# Nanobody design against a Lachnospiraceae HPr family phosphocarrier protein

The target was an HPr family phosphocarrier protein from Lachnospiraceae.

Target sequence: MHSYKVHFNNAEQVFDFVTKIRKFDFDMDLKAGCRIVDAKSIVSAAAISDASELTLQIHADDCSEVLDCISPYLAA

Starting nanobody, numbered sequentially along the chain: EVQLVESGGGLVQAGGSLRLSCAASGFTDNDYEDYWYRQAPGKEREWVAAIDSDGGAVYADSVKGRFTISRDNSKNTVYLQMNSLKPEDTAVYYCNVQKRTPSGRYTQYWGQGTQVTVSS

Co-folded model of the target and the binder:
């Protein structure tokens, strides 16, 4: 499992993020504190997207393609 | 065979309301998500709203507070209630269903579209 900080400015960015990651077969989650939701669920992702610290959890050994797809949303 | 049929489009004055319907057939269950997109002449198709299988909804910022998406699983139909319509809402509105396969990928289905025209 690999973890990366992410950030979204609005609902349209959350929608774009979700649709981009849906092309990958492996599971991904979004975490905000104690809340963990399926990153491929647009409604769940939107519900926690305004958290001050938002982490994408990628359940795969090779994340390189995912990171390329979602690079606009990666935070420091 | 999956089919999506949109209806409810038409001509309406600014400030008016319309309710779009998307009737789905050919699915074996209700475990799918429904999306509304729209495309105005000369513009790219844009996302408008989404509803998951549990009835949770999310909206694009441009329509939030004016549009409401809902679903009636007994009729396999999703609705888009559009209130306070503006001329910039003029577009062809498309129903899109996305369903997760056992492999974890998503299959998409599209309707034919329904025209919404908002006159000033």
């Amino acid at each position: 499992m690999h973890s990366y900080k992410v950030h979204f400015n609005n609902a349209e960015q959350v929608f774009d993020f979700v649709t981009k990651i849906r092309k990958f077969d492996f599971d991904m989650d979004l975490k905000a504190g104690c809340r963990i939701v399926d990153a491929k669920s647009i409604v769940s992702a939107a519900a926690i997207s305004d958290a001050s610290e938002l982490t994408l959890q990628i359940h795969a050994d090779d994340c390189s393609e995912v990171l390329d797809c979602i690079s606009p949303y990666l935070a420091a | 065979e999956v089919q999506l049929v949109e209806s409810g489009g038409g001509l309406v004055q600014a400030g008016g309301s319309l309710r779009l319907s998307c009737a789905a057939s050919g699915f074996t269950d209700n475990d799918y998500e429904d999306y509304w997109y729209r495309q105005a002449p000369g513009k790219e198709r844009e996302w408008v709203a989404a509803i998951d299988s549990d009835g949770g909804a999310v909206y694009a910022d441009s329509v939030k507070g004016r549009f409401t998406i809902s679903r009636d699983n007994s009729k396999n139909t999703v609705y888009l209630q559009m209130n306070s319509l503006k001329p910039e809402d003029t577009a062809v509105y498309y129903c899109n269903v996305q369903k997760r396969t056992p492999s974890g990928r998503y299959t998409q289905y599209w309707g034919q579209g329904t025209q919404v025209t908002v006159s000033s």

All structures and outcomes were computed rather than measured, with each effect judged by comparing predicted interfaces.

## 1. D52E+V58A

With D52E+V58A, predicted affinity stayed about level with the starting design. In the binder's CDR2, D52 had rested against target V43. The longer glutamate kept that contact and added a hydrogen bond to target S41. Binder V58 had touched target A46, whereas the smaller alanine lay against target V43 instead.

The new bond brought no net benefit, perhaps because a polar contact must repay the cost of displacing water, or because the two changes offset each other. Neither was kept.

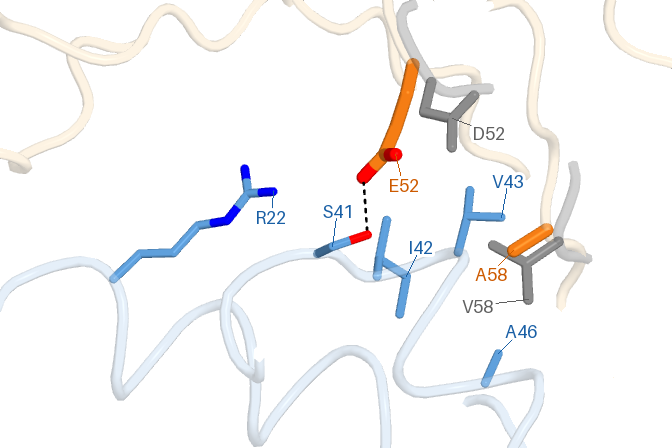
D52E and V58A near target S41, V43 and A46, with old side chains in gray, new ones in orange and target residues in blue. Dashes in these pictures mark polar contacts in a single prediction; some don't hold up in repeat predictions, and the text doesn't count them.

## 2. Y106F

Y106F ranked higher than the starting design. The tyrosine, in the binder's CDR3, had packed against target R22 without a hydrogen bond from its hydroxyl. Phenylalanine kept that packing and also met target K40.

Arginine and lysine carry their charges on long hydrocarbon stems, which make good surfaces for an aromatic ring. Removing the unpaired hydroxyl probably let the ring settle against both residues. This candidate became the best design so far.

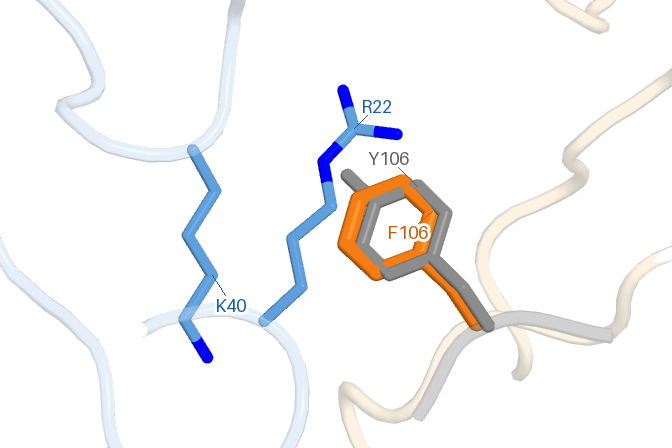
Y106F beside target R22 and K40.

## 3. V58Y+G104P

Adding V58Y+G104P was predicted to be very damaging. Binder V58 had sat against target A46, while G104 in CDR3 had only grazed target F24, D25 and K40. The candidate could not be placed reliably on the target, so its new contacts were unknown.

Tyrosine needs much more room than valine, and proline restricts a backbone that glycine leaves flexible. Either could have disturbed the fit, and this pair alone could not distinguish them. Both were dropped.

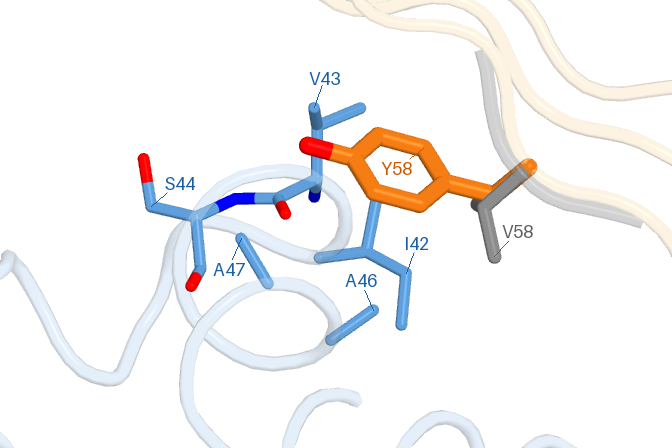
V58Y near target I42, V43 and A46, with the variant laid onto the earlier design's pose.

## 4. N30H+V58Y

The modelled interaction got weaker with N30H+V58Y. Binder position 30, in CDR1, had no stable contact with the target as either residue. At position 58, tyrosine packed against target F15 in place of the valine's contact with target A46, and the nanobody shifted.

Binder Y37 left target F15 to pack against and hydrogen-bond with target T19. Binder A50 reached target F15, while binder D61 lost its packing on target E12. The large ring seemed to find an aromatic partner at the expense of the existing fit. Y106F alone remained the best design so far.

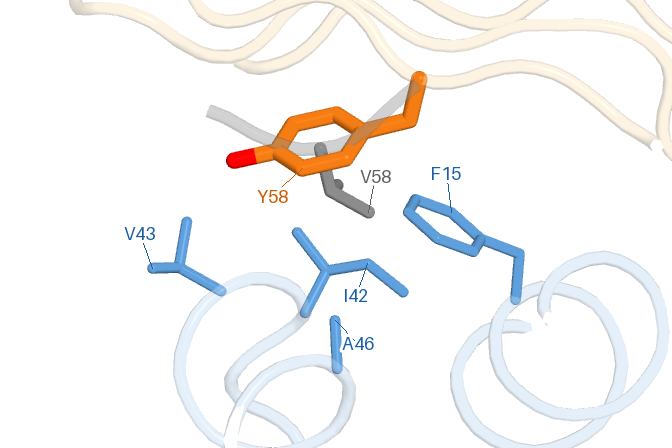
V58Y among target F15, I42, V43 and A46.

## 5. G104P

G104P on its own was predicted to be tolerated, ranking about the same as the best design so far. The glycine's faint contacts with target F24, D25 and K40 gave way to a proline with no consistent partner.

Binder R105 lost its salt bridge to target D25, but binder R100 no longer sat near the like charge of target K40. These effects may have cancelled. The result suggested that proline alone had not caused the large drop in candidate 3. It was not carried forward.

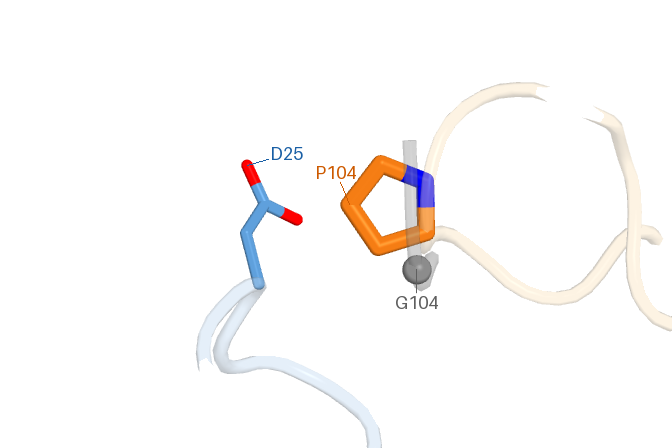
G104P near target D25.

## 6. E33R+Y35I+S103D

Predicted affinity fell sharply with E33R+Y35I+S103D. In the binder's CDR1, E33 had formed a salt bridge with target R22, and Y35 had hydrogen-bonded to the same arginine while packing against target F15 and I42. Binder S103, in CDR3, had merely brushed target D25.

No dependable binding arrangement emerged. Arginine at 33 would face another positive charge, isoleucine would remove both ring and hydroxyl, and aspartate at 103 could approach another acid. All were plausible liabilities, but none was isolated, and the set was discarded.

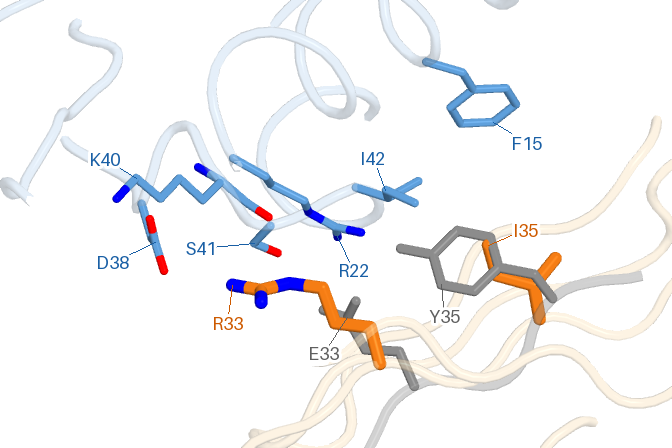
E33R and Y35I near target F15, R22 and I42.

## 7. Y35F+Q98D+R100H

Y35F+Q98D+R100H ranked far lower than the best design so far. Binder Y35 and the CDR3 residue Q98 had both hydrogen-bonded to target R22. Binder R100, also in CDR3, had formed salt bridges with target D27 and D38.

The candidate's position on the target was too uncertain to assign contacts. Phenylalanine cannot supply tyrosine's hydrogen bond, and the shorter, mostly neutral histidine is a poor substitute for arginine between two acids. Aspartate could in principle pair with target R22, but has less reach than glutamine. Altering so much of the polar network at once may have been the problem. Nothing was retained.

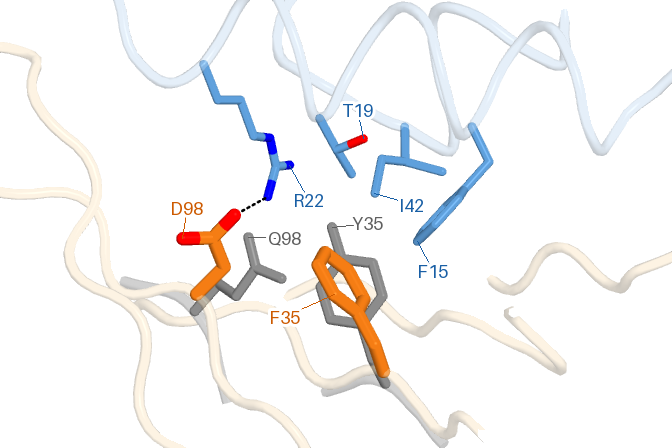
Y35F and Q98D near target F15, T19, R22 and I42.

## 8. V58Y

With V58Y alone, the modelled interaction became much weaker. The small valine had fitted against target A46, and the tyrosine candidate yielded no trustworthy placement.

This change was therefore enough to produce a drop like that of candidate 3. The ring probably could not be accommodated with the surrounding binder residues as they stood. The contacts did not explain why the loss was milder alongside N30H. Valine stayed in place.

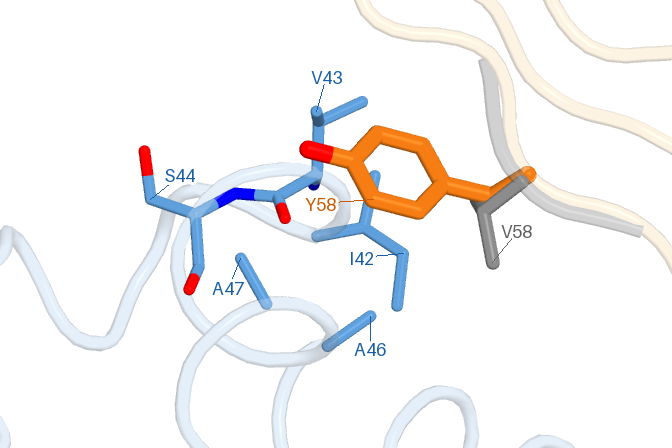
V58Y laid onto the earlier design's pose, near target I42, V43 and A46.

## 9. Y35F+G56N

Predicted affinity fell with Y35F+G56N. Binder F35 preserved the tyrosine's packing against target F15 and I42 but lost its hydrogen bond to target R22. In CDR2, binder G56 had hardly reached target V43, and asparagine now packed against it.

Keeping a bulky ring while giving up its polar contact may have been a poor trade in this arrangement. Placing an amide against a hydrophobic valine, or losing glycine's flexibility, could also have contributed. Neither change was adopted.

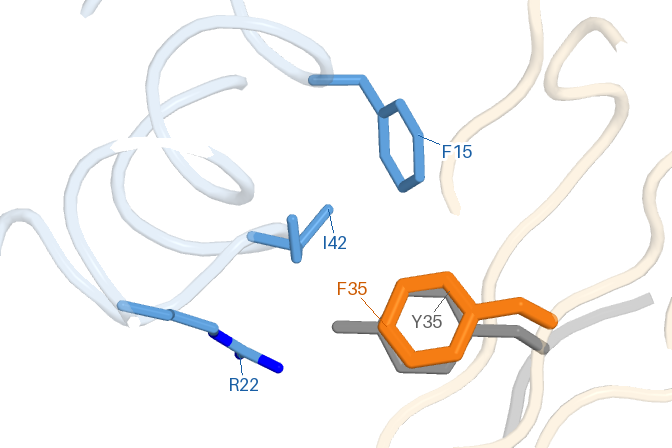
Y35F beside target F15, R22 and I42.

## 10. Y35H+V58Y+G104P

Y35H+V58Y+G104P ranked far higher than the best design so far. Binder H35 gave up the tyrosine's packing and hydrogen bond, making only glancing contact with target T19, R22 and I42. Binder Y58 now packed against target F15 and I42, the very pair that Y35 had covered. Binder P104 only skimmed target D25.

The nanobody shifted. Its framework residue Y37 left target F15 and hydrogen-bonded to target D16 and T19, while binder E33 gained packing against target I42. Contacts from binder W47 to target A11 and from binder D52 to target V43 were lost.

This candidate differed from candidate 3 only by Y35H, so histidine was decisive in that background. A likely reading was that shrinking residue 35 freed the hydrophobic patch for Y58. Whether proline was also needed remained untested. All three changes joined Y106F in the new best design so far.

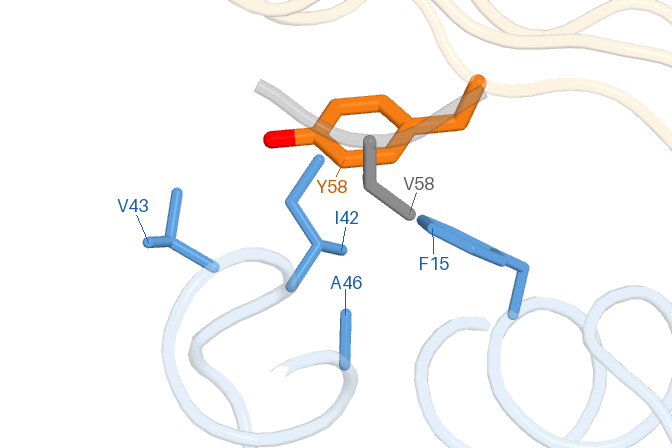
V58Y with target F15, I42, V43 and A46.

## 11. P102Y+S103G

P102Y+S103G was predicted to be advantageous. Neither of these CDR3 positions held a persistent contact with the target, before or after, and the differences appeared at neighboring residues.

Binder R100 gained a salt bridge with target D38, and binder P104 came to pack against target D25 and F26. Binder R105 lost a backbone hydrogen bond to target D25 and a salt bridge with target D27. Removing a proline and introducing a glycine may have let the loop adopt a better-fitting shape, although their separate effects were unknown. Both changes were carried into the best design so far.

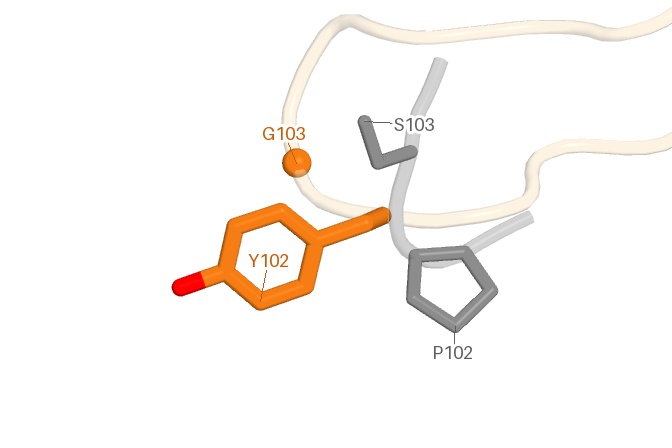
P102Y and S103G, with the old binder laid onto the new pose and no target residue close enough to be drawn.

## 12. H35Y+R105P+F106Y

The modelled interaction weakened greatly with H35Y+R105P+F106Y. Unlike the lightly engaged histidine, binder Y35 hydrogen-bonded to target S41 and the backbone of target I42 and V43, and packed against I42. Binder P105 lost the arginine's packing and salt bridge with target D25, only grazing target D27. Binder Y106 left target R22 and K40 for target D27, D29 and D38, with a hydrogen bond to D29.

The nanobody had moved, breaking the salt bridge from binder E33 to target R22 and the hydrogen bond from binder Y37 to target D16. The new hydrogen bonds apparently did not compensate. Renewed competition between tyrosines 35 and 58 was one possible cause, but no change could be singled out, and none was kept.

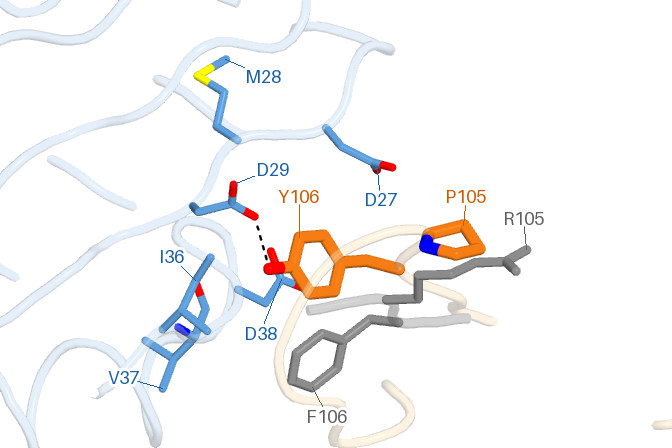
R105P and F106Y near target D27, D29 and D38, with the old binder laid onto the new pose.

## 13. Q98W+R105P+F106Y

Q98W+R105P+F106Y was predicted to be strongly damaging. Binder Q98 had hydrogen-bonded to target T19 and R22, whereas tryptophan only packed against them. Proline at binder position 105 again removed the salt bridge with target D25, and binder Y106 kept target R22 but lost K40.

Binder Y37 also lost its hydrogen bonds to target D16 and T19. Binder H35 and W47 gained packing on target F15 and A11, respectively, but binder E46 came near the like charge of target E12. Extra bulk seemed a poor replacement for well-matched polar contacts, though the blame could not be divided. The best design so far was unchanged.

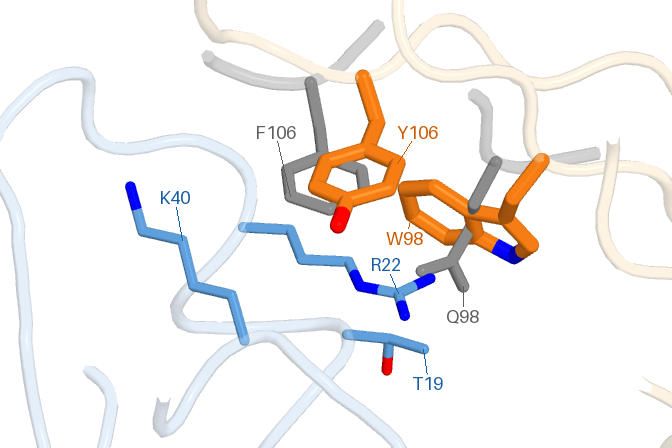
Q98W and F106Y near target T19, R22 and K40.

## 14. E33W+H35E

E33W+H35E brought a steep fall in predicted affinity. Binder E33 had paired with target R22 and packed against target I42, while binder H35 had lain loosely near target T19, R22 and I42. The prediction did not settle on a credible complex.

Tryptophan would remove the salt bridge and add bulk. An acid at position 35 evidently did not rescue the design, perhaps because it sat poorly beside the hydrophobic patch. Both changes were set aside.

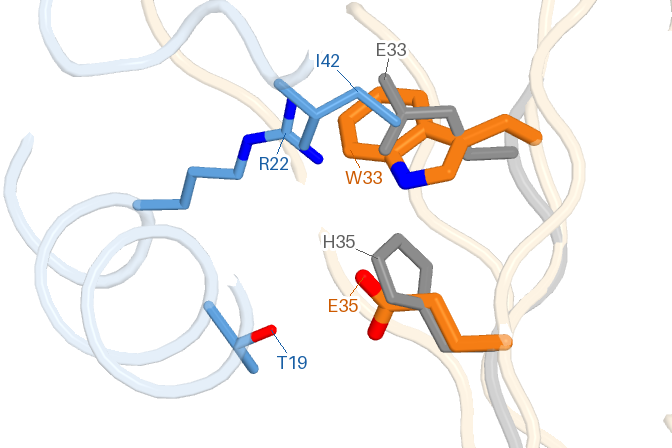
E33W and H35E near target T19, R22 and I42, with the variant laid onto the earlier design's pose.

## 15. Y58F

Y58F ranked much lower than the best design so far. Binder Y58 had packed against target F15 and I42. Phenylalanine kept I42 but lost F15, lying instead against target A11, V14 and A46.

The hydroxyl had no identified hydrogen bond to the target, so the contacts did not fully explain the size of the loss. It may have helped orient the ring toward target F15. Tyrosine was retained.

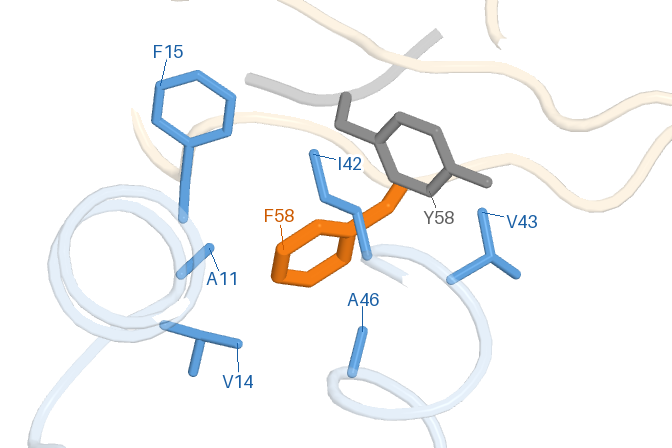
Y58F among target A11, V14, F15, I42 and A46.

## 16. E33Y

Predicted affinity dropped heavily with E33Y. The binder's glutamate had supplied a salt bridge to target R22 and packing against target I42, and with tyrosine no reliable docking position was found.

This single change isolated the importance of position 33. Along with the arginine and tryptophan candidates, it suggested a need for negative charge, modest size or both. Glutamate was kept.

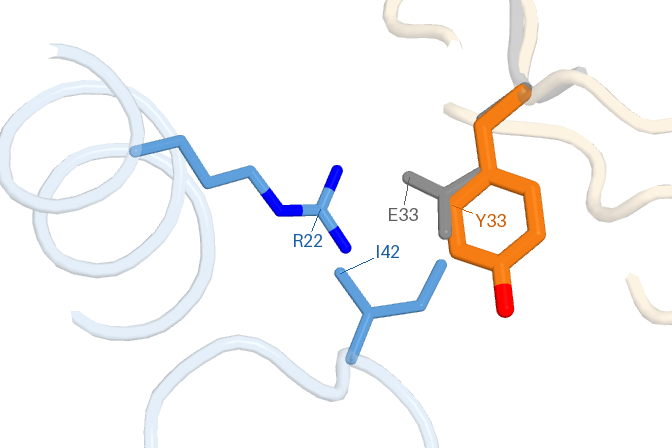
E33Y laid onto the earlier design's pose, near target R22 and I42.

## The final design and what the target wants

The best design overall was candidate 11, carrying Y35H+V58Y+P102Y+S103G+G104P+Y106F. It ranked far higher than the start and had a confidently predicted interface.

Final sequence: EVQLVESGGGLVQAGGSLRLSCAASGFTDNDYEDHWYRQAPGKEREWVAAIDSDGGAYYADSVKGRFTISRDNSKNTVYLQMNSLKPEDTAVYYCNVQKRTYGPRFTQYWGQGTQVTVSS

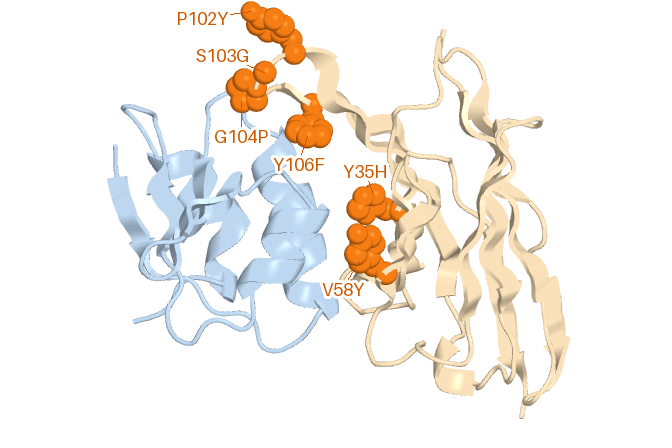
The whole final complex, with the target in pale blue, the binder in pale orange and side chains that differ from the start as orange spheres.

The predictions favored surrounding target R22 with an acid at binder position 33, a hydrogen-bonding glutamine at 98 and a phenylalanine at 106 that also reached target K40. On the hydrophobic patch of target F15 and I42, they favored tyrosine at binder position 58, but only alongside the smaller histidine at 35.

The binder's framework supported this core, with Y37 hydrogen-bonding to target D16 and T19 and W47 packing against target E12 and F15, although neither was varied. In CDR3, the favored design paired binder R100 and R105 with target D38 and D25. It also had Y102 and G103 leading into a proline at 104 that lay against target D25, F26 and D27.

The predictions argued against aromatic or positive residues at binder position 33, tyrosines at both 35 and 58, and phenylalanine at 58. Combinations that replaced Q98, R100 or R105 also ranked lower, though those changes were never tested alone. Above all, the predictions favored choosing positions 35 and 58 together, since the same tyrosine at 58 was damaging in one setting and central to the modelled interface in another.